# Mutating a nanobody against a plant 14-3-3 protein

The target was a 14-3-3 domain-containing protein from Euphyllophyta, and the sequence used may represent just one domain of it. The nanobody's site lay on helices, where aromatic and aliphatic side chains sit beside polar and charged ones. All structures and binding outcomes here are computed predictions, and none comes from an assay.

Target sequence: MASSTKERENFVYTAKLAEQAERYEEMVDAMKNVAKLNVELTVEERNLLSVGYKNVVGARRASWRILSSIEQKEESKGNDVSVKRIKEYRNKVESELSNICTDIMTVIDEHLIPSCSGGEPSVFFYKMKGDYYRYLAEFKSGDERKEAADQSMKAYQVFFYLFVCFEAS

Starting nanobody: QVQLVESGGGLVQAGGSLRLSCGASGTIPILLLMGWYRQASGKQRELVASILLLGKTHYADSVKGRFTISRDNAKNTVYLQMNSLKPEDTAVYYCKASAVEDSEIAEYWGQGTQVTVSS

Predicted complex (target, then binder):
């Protein structure tokens, strides 16, 4: 009991330091360790988790957009060697995006939603699932894109269902 | 930019029916939630009914059994069938739609349509 409470406080403090130091991967790692304690997160802890992942995924989403834009430009010039090099780099960024999105959705499903008593905390996490499935759909194609978009829509539907239930009370 | 336009309001005798429609136009995101609110003179705006993209509905107790909400997703249009109208249903009826844009909740409101139920 006291050991896990001190452990939790240490992880939260690390996340706050990492945020101020702009070390968002470490911020995420710290908040994942809090989630793995299988306790209901406070408002502050949920926000730290969200900010961490938003920055980590956001950097890769920005990189992906830049590389896609450069790739299209070089393709219109007929620069096939450059296009191949850009595609290889974009694929690396896409792998990172897939890992980040799968990582947070796994943490949500295995640790965060099961630890909710219901109400506001679960609303927060269903919106997050919607967001990260949507990010997958931004760069996936074919059946994978359709599946990600469908999962995003389903998660948002749960979010809005819960939202209406709380508004009506 | 989404614009919501209500239609179908008017004056009706108690016990009568009206059908409200609300169409979305412009650059329309996926409207995950659509619904109807009403505001009687001097009162707070209240939820009347809502409908999710996949069809699940919710109704205020005061209208349950008398009003039916539906939507046509291909037309981005929501409808409110109002039966067995009472003077207490007199209000301005507003259409609302909700979406997620850039990971934020976006809400859109219509200008409102007057419904007056005379006794």
């Amino acid at each position: 009991m006291a050991s896990s409470t001190k452990e939790r406080e240490n992880f939260v403090y690390t996340a706050k330091l990492a945020e101020q130091a702009e070390r968002y991967e470490e911020m995420v790692d710290a908040m994942k360790n809090v989630a793995k304690l299988n306790v209901e997160l406070t408002v502050e802890e949920r926000n730290l988790l969200s900010v961490g992942y938003k920055n980590v995924v956001g950097a890769r989403r920005a990189s992906w957009r830049i590389l896609s834009s450069i790739e299209q430009k070089e393709e219109s010039k007929g620069n096939d060697v450059s296009v191949k090099r850009i595609k290889e780099y974009r694929n690396k960024v896409e792998s990172e995006l897939s890992n980040i999105c799968t990582d947070i959705m796994t943490v949500i499903d295995e640790h965060l939603i099961p630890s909710c008593s219901g109400g506001e905390p679960s609303v927060f996490f269903y919106k997050m699932k919607g967001d990260y499935y949507r990010y997958l759909a931004e760069f996936k194609s074919g059946d994978e894109r359709k599946e990600a978009a469908d999962q995003s829509m389903k998660a948002y539907q749960v979010f809005f269902y819960l939202f209406v239930c709380f508004e009506a009370s | 930019q989404v614009q919501l336009v209500e239609s179908g309001g008017g004056l009706v005798q108690a016990g009568g029916s009206l059908r409200l429609s609300c169409g979305a136009s412009g650059t329309i995101p996926i409207l995950l939630l659509m619904g109807w609110y009403r505001q009687a003179s001097g009162k707070q705006r209240e939820l009347v009914a809502s409908i999710l993209l996949l069809g699940k509905t919710h109704y205020a107790d005061s209208v349950k059994g008398r009003f039916t909400i539906s939507r046509d997703n291909a037309k981005n249009t929501v409808y409110l069938q109002m039966n067995s109208l009472k003077p207490e249903d007199t209000a301005v009826y507003y259409c609302k739609a909700s979406a997620v844009e850039d990971s934020e909740i976006a809400e859109y409101w219509g200008q409102g349509t007057q419904v007056t139920v005379s006794s």

Numbering runs sequentially along each chain, without an antibody numbering scheme. The site included the target's M153, Y156, Q157, F159, F160, Y161 and V164, along with its K127, R134, Y135 and E167. Each mutant was made from, and compared with, the best design so far, called the parent. Mutated positions always belong to the binder.

## 1. L to I at position 52

Changing L to I at position 52, in CDR2, seemed favorable to predicted binding, and this mutant became the parent. Leucine had packed against the target's Q157, F160 and Y161. Isoleucine kept Q157 and Y161, while the binder's S50 and H58 gained contacts with the target's V164 and C165, respectively. The benefit may have come from the loop settling differently.

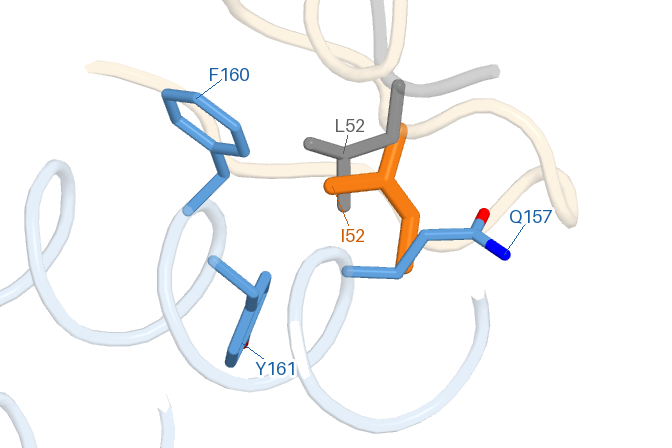
L to I at position 52 beside the target's Q157, F160 and Y161, with the old side chain gray, the new one orange and target residues blue. These views use one predicted model apiece and draw its polar contacts as dashes; the text counts only contacts that most of the models share.

## 2. S to W at position 103

According to the model, S to W at position 103, in CDR3, likely diminished binding. Serine had hydrogen-bonded to the target's R134 and Y135, and through its backbone to K127. Tryptophan kept the backbone bond but traded the others for packing on the target's K54, V57, Y132 and Y135. The added surface apparently could not replace serine's polar pairing.

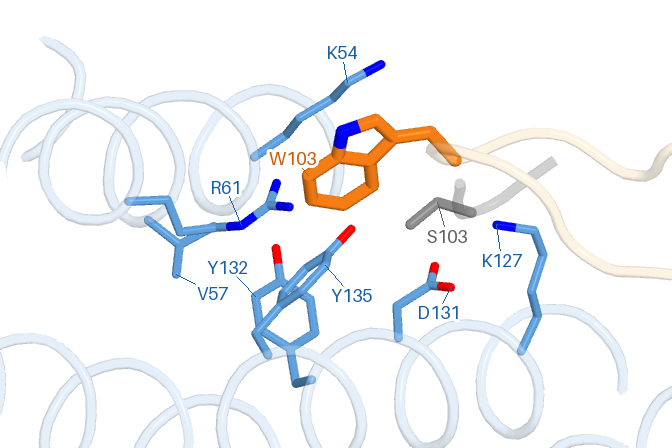
S to W at position 103, with target residues including K54, K127, Y132 and Y135.

## 3. S to H at position 103

With S to H at position 103, the binder was predicted to hold the target more loosely. Histidine kept the bonds to the target's K127 and Y135, added one to D131 and packed on its K54, but lost R134. Both replacements gave up that arginine, suggesting that a small hydroxyl suited this pocket. Serine stayed.

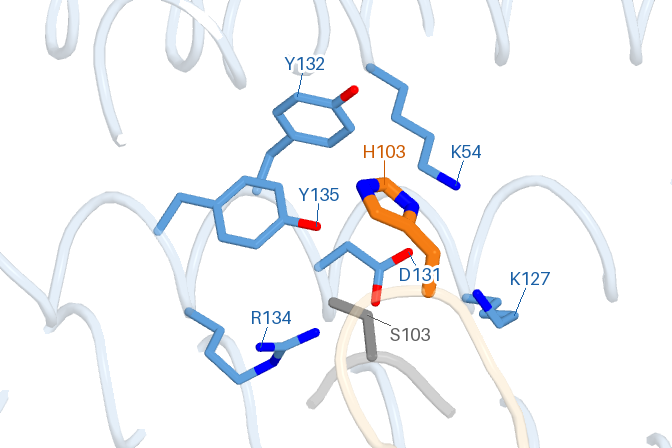
S to H at position 103, near the target's K127, D131, R134 and Y135.

## 4. L to S at position 33

Placing L to S at position 33, in CDR1, appeared highly unfavorable to predicted binding. Leucine had rested on the target's F160 and V164, and with serine the model could not place the binder reliably. A short polar side chain probably could not cover this hydrophobic patch.

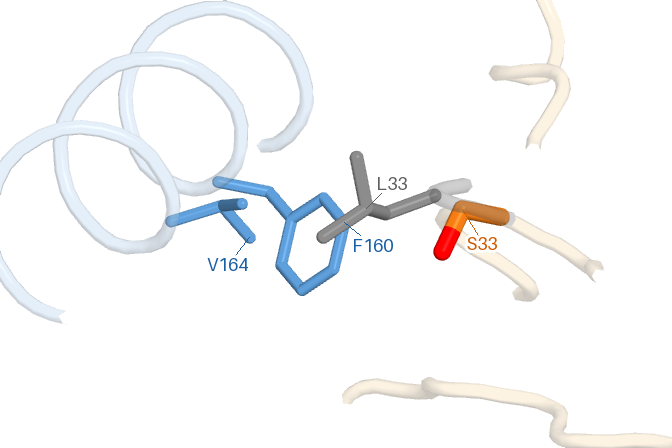
L to S at position 33, with the target's F160 and V164.

## 5. I to M at position 105

The model indicated that I to M at position 105, in CDR3, likely weakened binding. Isoleucine had packed on the target's F159 and F160. Methionine kept F160 but reached F163 instead of F159, and the binder's S50 lost contact with the target's V164. A compact, branched side chain may have fitted these rings better than a long, flexible one.

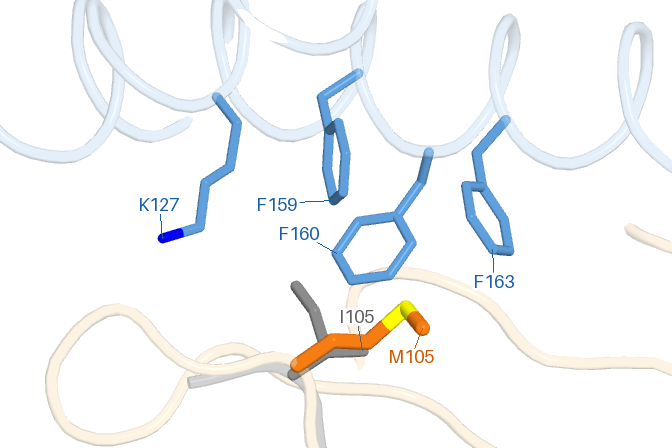
I to M at position 105, among the target's F159, F160 and F163.

## 6. V to I at position 100

Once V to I at position 100 was adopted in CDR3, the binder was expected to bind more tightly, and the mutation was carried forward. Both residues packed on the target's Y156 and F160. Isoleucine's extra carbon plausibly filled the space against those rings more fully while preserving valine's branching.

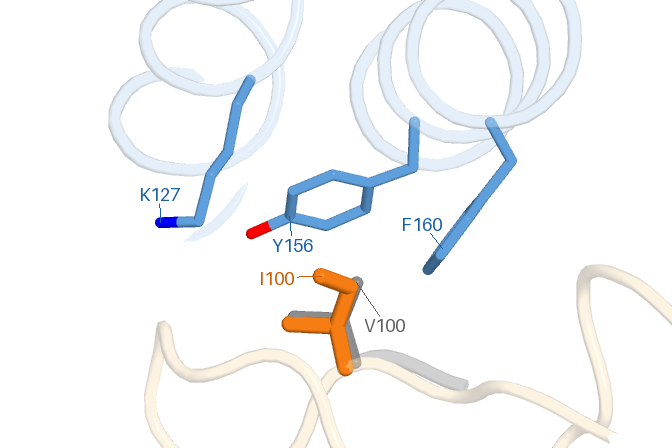
V to I at position 100, beside the target's Y156 and F160.

## 7. I to Q at position 52

In the model, I to Q at position 52 seemed very unfavorable to binding. In this parent, isoleucine lay against the target's Y161, whereas the glutamine mutant had no dependable binding pose. A polar amide was probably costly to bury where leucine and isoleucine had both fitted.

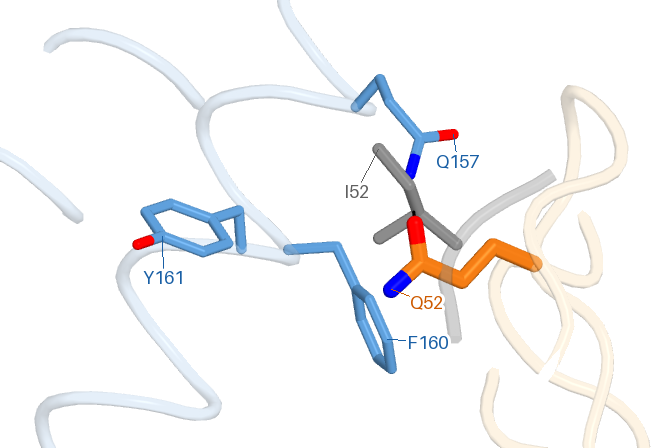
I to Q at position 52, with the target's Q157, F160 and Y161.

## 8. L to W at position 53

By the model's account, L to W at position 53, in CDR2, likely had little effect on binding, so leucine stayed. The backbone hydrogen bond to the target's Q157 persisted, and tryptophan added packing on M153. That backbone bond may have mattered more than which large side chain accompanied it.

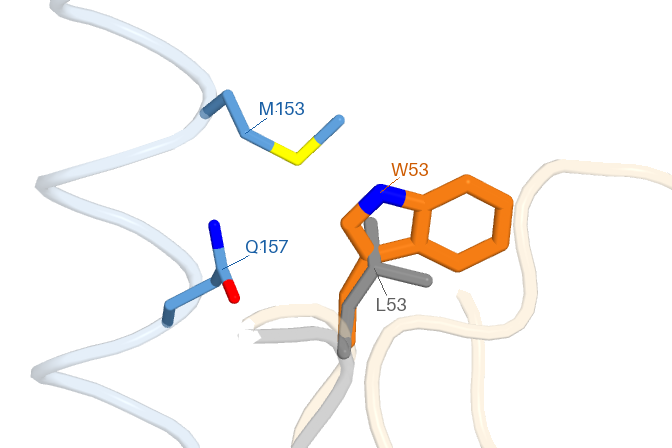
L to W at position 53, near the target's M153 and Q157.

## 9. K to L at position 56

With K to L at position 56, in CDR2, the binder was predicted to bind about as before, and the parent was kept. Both side chains packed on the target's Y161. Lysine's hydrocarbon stem probably made that contact, so its charge seemed dispensable.

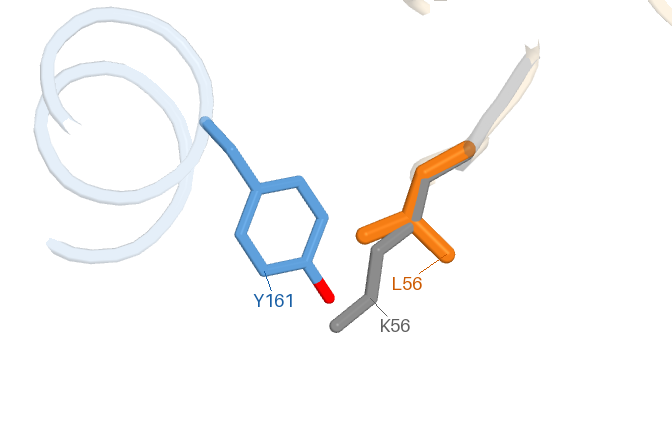
K to L at position 56, next to the target's Y161.

## 10. T to K at position 57

The mutation T to K at position 57, in CDR2, appeared strongly unfavorable to predicted binding. Threonine had only grazed the target's Y161, and lysine made no consistent contact with the target. The contacts did not explain so large a loss, though threonine may have supported the loop's shape.

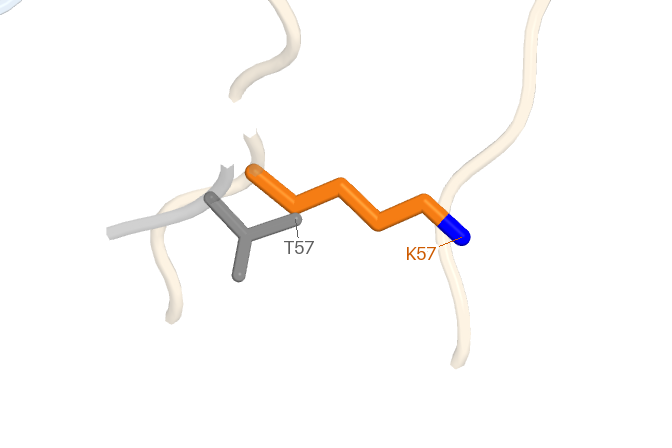
T to K at position 57, with no target residue close enough to be drawn.

## 11. L to I at position 33

The model suggested that L to I at position 33 greatly diminished binding. Isoleucine packed on the target's F160 and V164 just as leucine had, so the contacts alone gave no explanation. Taken with the serine mutant, this implied a need for leucine's particular shape as well as its hydrophobicity.

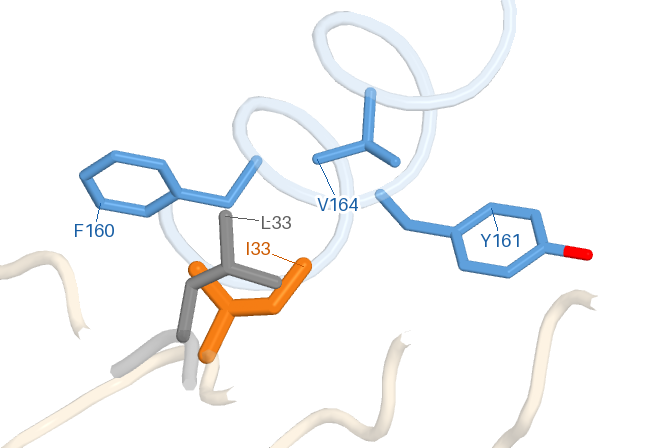
L to I at position 33, with the target's F160, Y161 and V164.

## 12. H to V at position 58

After H to V at position 58, in CDR2, the binder was predicted to grip the target more tightly, making this mutant the parent. Histidine had packed on the target's V164, C165 and A168. Valine exchanged A168 for Y161, and the binder's I52 gained contact with the target's F160. A small nonpolar residue probably let the loop sit more snugly on this hydrophobic stretch.

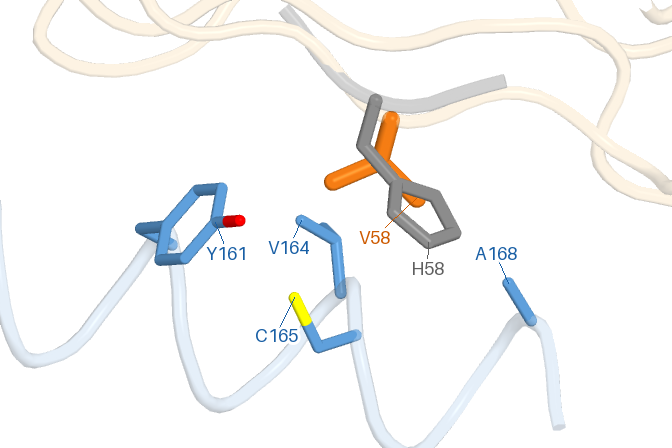
H to V at position 58, among the target's Y161, V164, C165 and A168.

## 13. I to L at position 52

Reverting I to L at position 52 seemed inconsequential for predicted binding, and isoleucine stayed. Both packed on the target's Q157, F160 and Y161. The binder's L32 traded packing on the target's M153 for a backbone bond to Q157, while its L53 shifted its packing from Q157 to M153. Isoleucine's earlier advantage may have depended on its surroundings, since positions 58 and 100 had since changed.

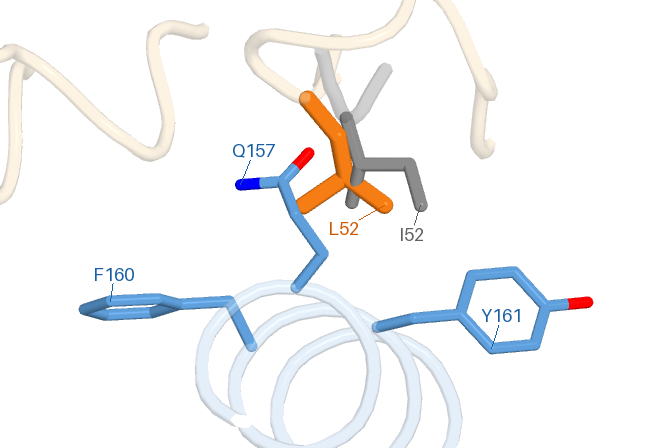
I to L at position 52, beside the target's Q157, F160 and Y161.

## 14. I to F at position 100

From what the model showed, I to F at position 100 likely reduced binding. Phenylalanine kept isoleucine's contacts with the target's Y156 and F160 and also reached K127 and F159. Touching more did not help, perhaps because a rigid ring fitted this space less well than a branched aliphatic chain.

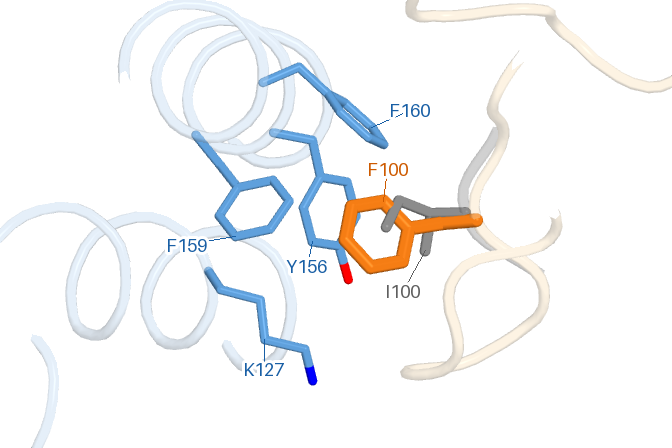
I to F at position 100, among the target's K127, Y156, F159 and F160.

## 15. L to G at position 53

With L to G at position 53, the binder was expected to bind far more loosely. Leucine had packed on the target's Q157 and bonded to it through the backbone, but glycine scarcely reached it. The binder's neighboring L54 also lost its backbone bond and packing there. Since tryptophan was tolerated, glycine's flexibility probably unsettled the turn that presented these backbone groups.

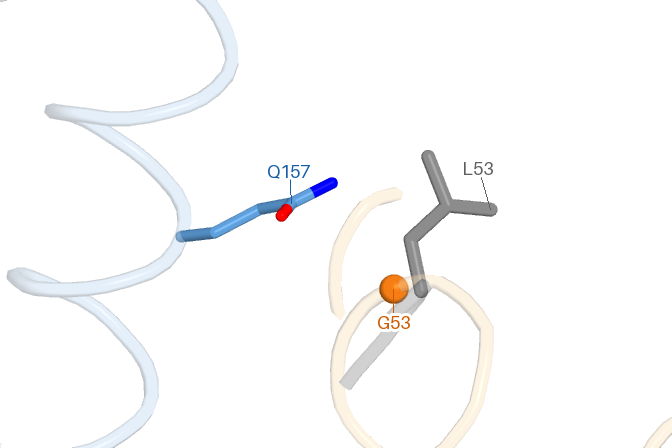
L to G at position 53, near the target's Q157.

## 16. S to R at position 98

Introducing S to R at position 98, in CDR3, appeared deeply unfavorable to predicted binding. Serine had sat against the target's F160, and with arginine no trustworthy arrangement of the complex emerged. There was probably no room for a long, charged side chain against that ring.

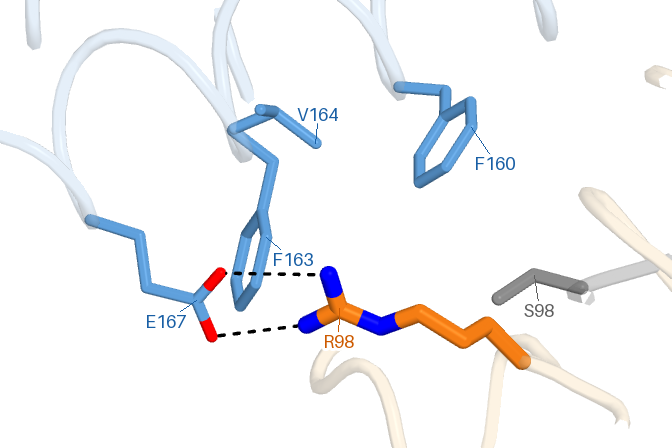
S to R at position 98, with the target's F160, F163, V164 and E167.

## 17. I to H at position 100

The model indicated that I to H at position 100 likely weakened binding severely. Histidine still packed on the target's Y156 and hydrogen-bonded to it and D131, but lost isoleucine's contact with F160. The binder's I52 also left F160, while its L47 gained the target's V164. The new bonds apparently could not make up for uncovering that phenylalanine.

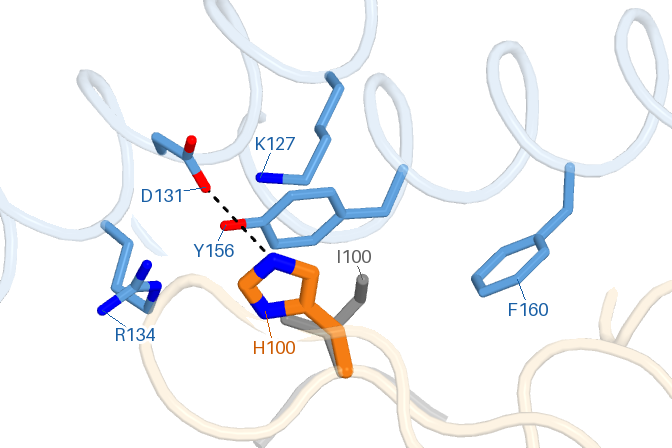
I to H at position 100, near the target's D131, Y156 and F160.

## 18. L to F at position 32

Given L to F at position 32, in CDR1, the binder was predicted to bind much as before, so leucine was retained. Both packed on the target's M153, Y156, Q157 and F160. The binder's L47 gained contact with the target's V164, while its L53 lost the backbone bond to Q157, changes that may have offset each other.

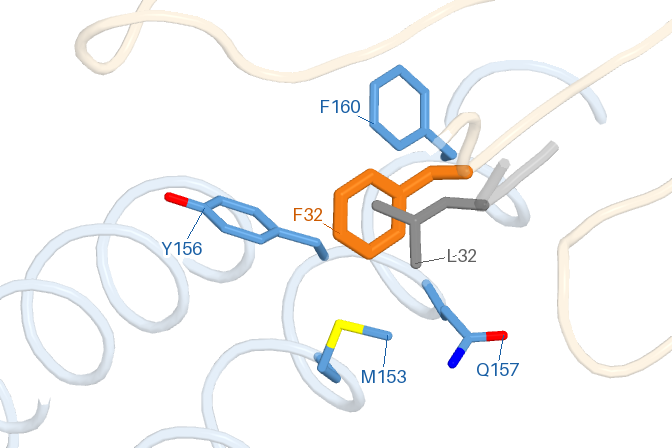
L to F at position 32, among the target's M153, Y156, Q157 and F160.

## The final design and what the target wants

The best design was mutant 12, which combined L to I at position 52, V to I at position 100 and H to V at position 58. It was predicted to bind far better than the starting nanobody, with a confidently modelled interface.

Final nanobody: QVQLVESGGGLVQAGGSLRLSCGASGTIPILLLMGWYRQASGKQRELVASIILLGKTVYADSVKGRFTISRDNAKNTVYLQMNSLKPEDTAVYYCKASAIEDSEIAEYWGQGTQVTVSS

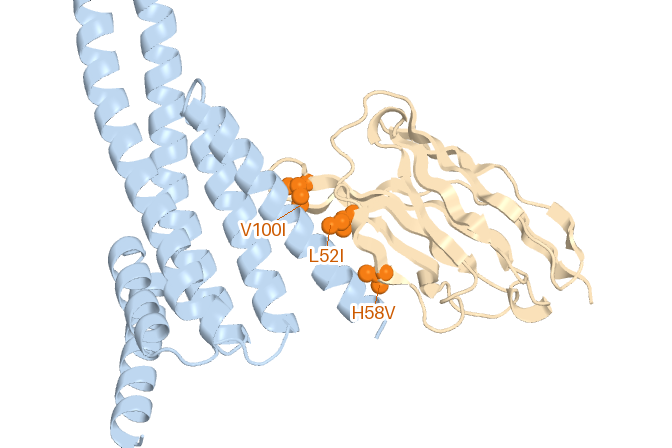
The whole final complex, with the target pale blue, the binder pale orange and side chains that differ from the start as orange spheres.

The predictions favored close-fitting, mostly aliphatic side chains around the target's F160, Y161 and V164. On the binder, that meant leucine specifically at 33, isoleucine or leucine at 52, valine at 58, and isoleucine at 100 and 105, with a small serine at 98. Position 32 accepted leucine or phenylalanine, and 56 accepted lysine or leucine.

The favored polar contacts were backbone bonds from the binder's 53 and 54 to the target's Q157, with leucine or tryptophan at 53, and a serine at 103 bonding to the target's K127, R134 and Y135. The binder's framework Y37 also bonded to the target's E167, but was never varied.

The predictions argued against serine or isoleucine at 33, glutamine at 52, glycine at 53, lysine at 57, arginine at 98, rings at 100 or 103, and methionine at 105. Overall, they favored a snug fit over extra bulk or additional contacts.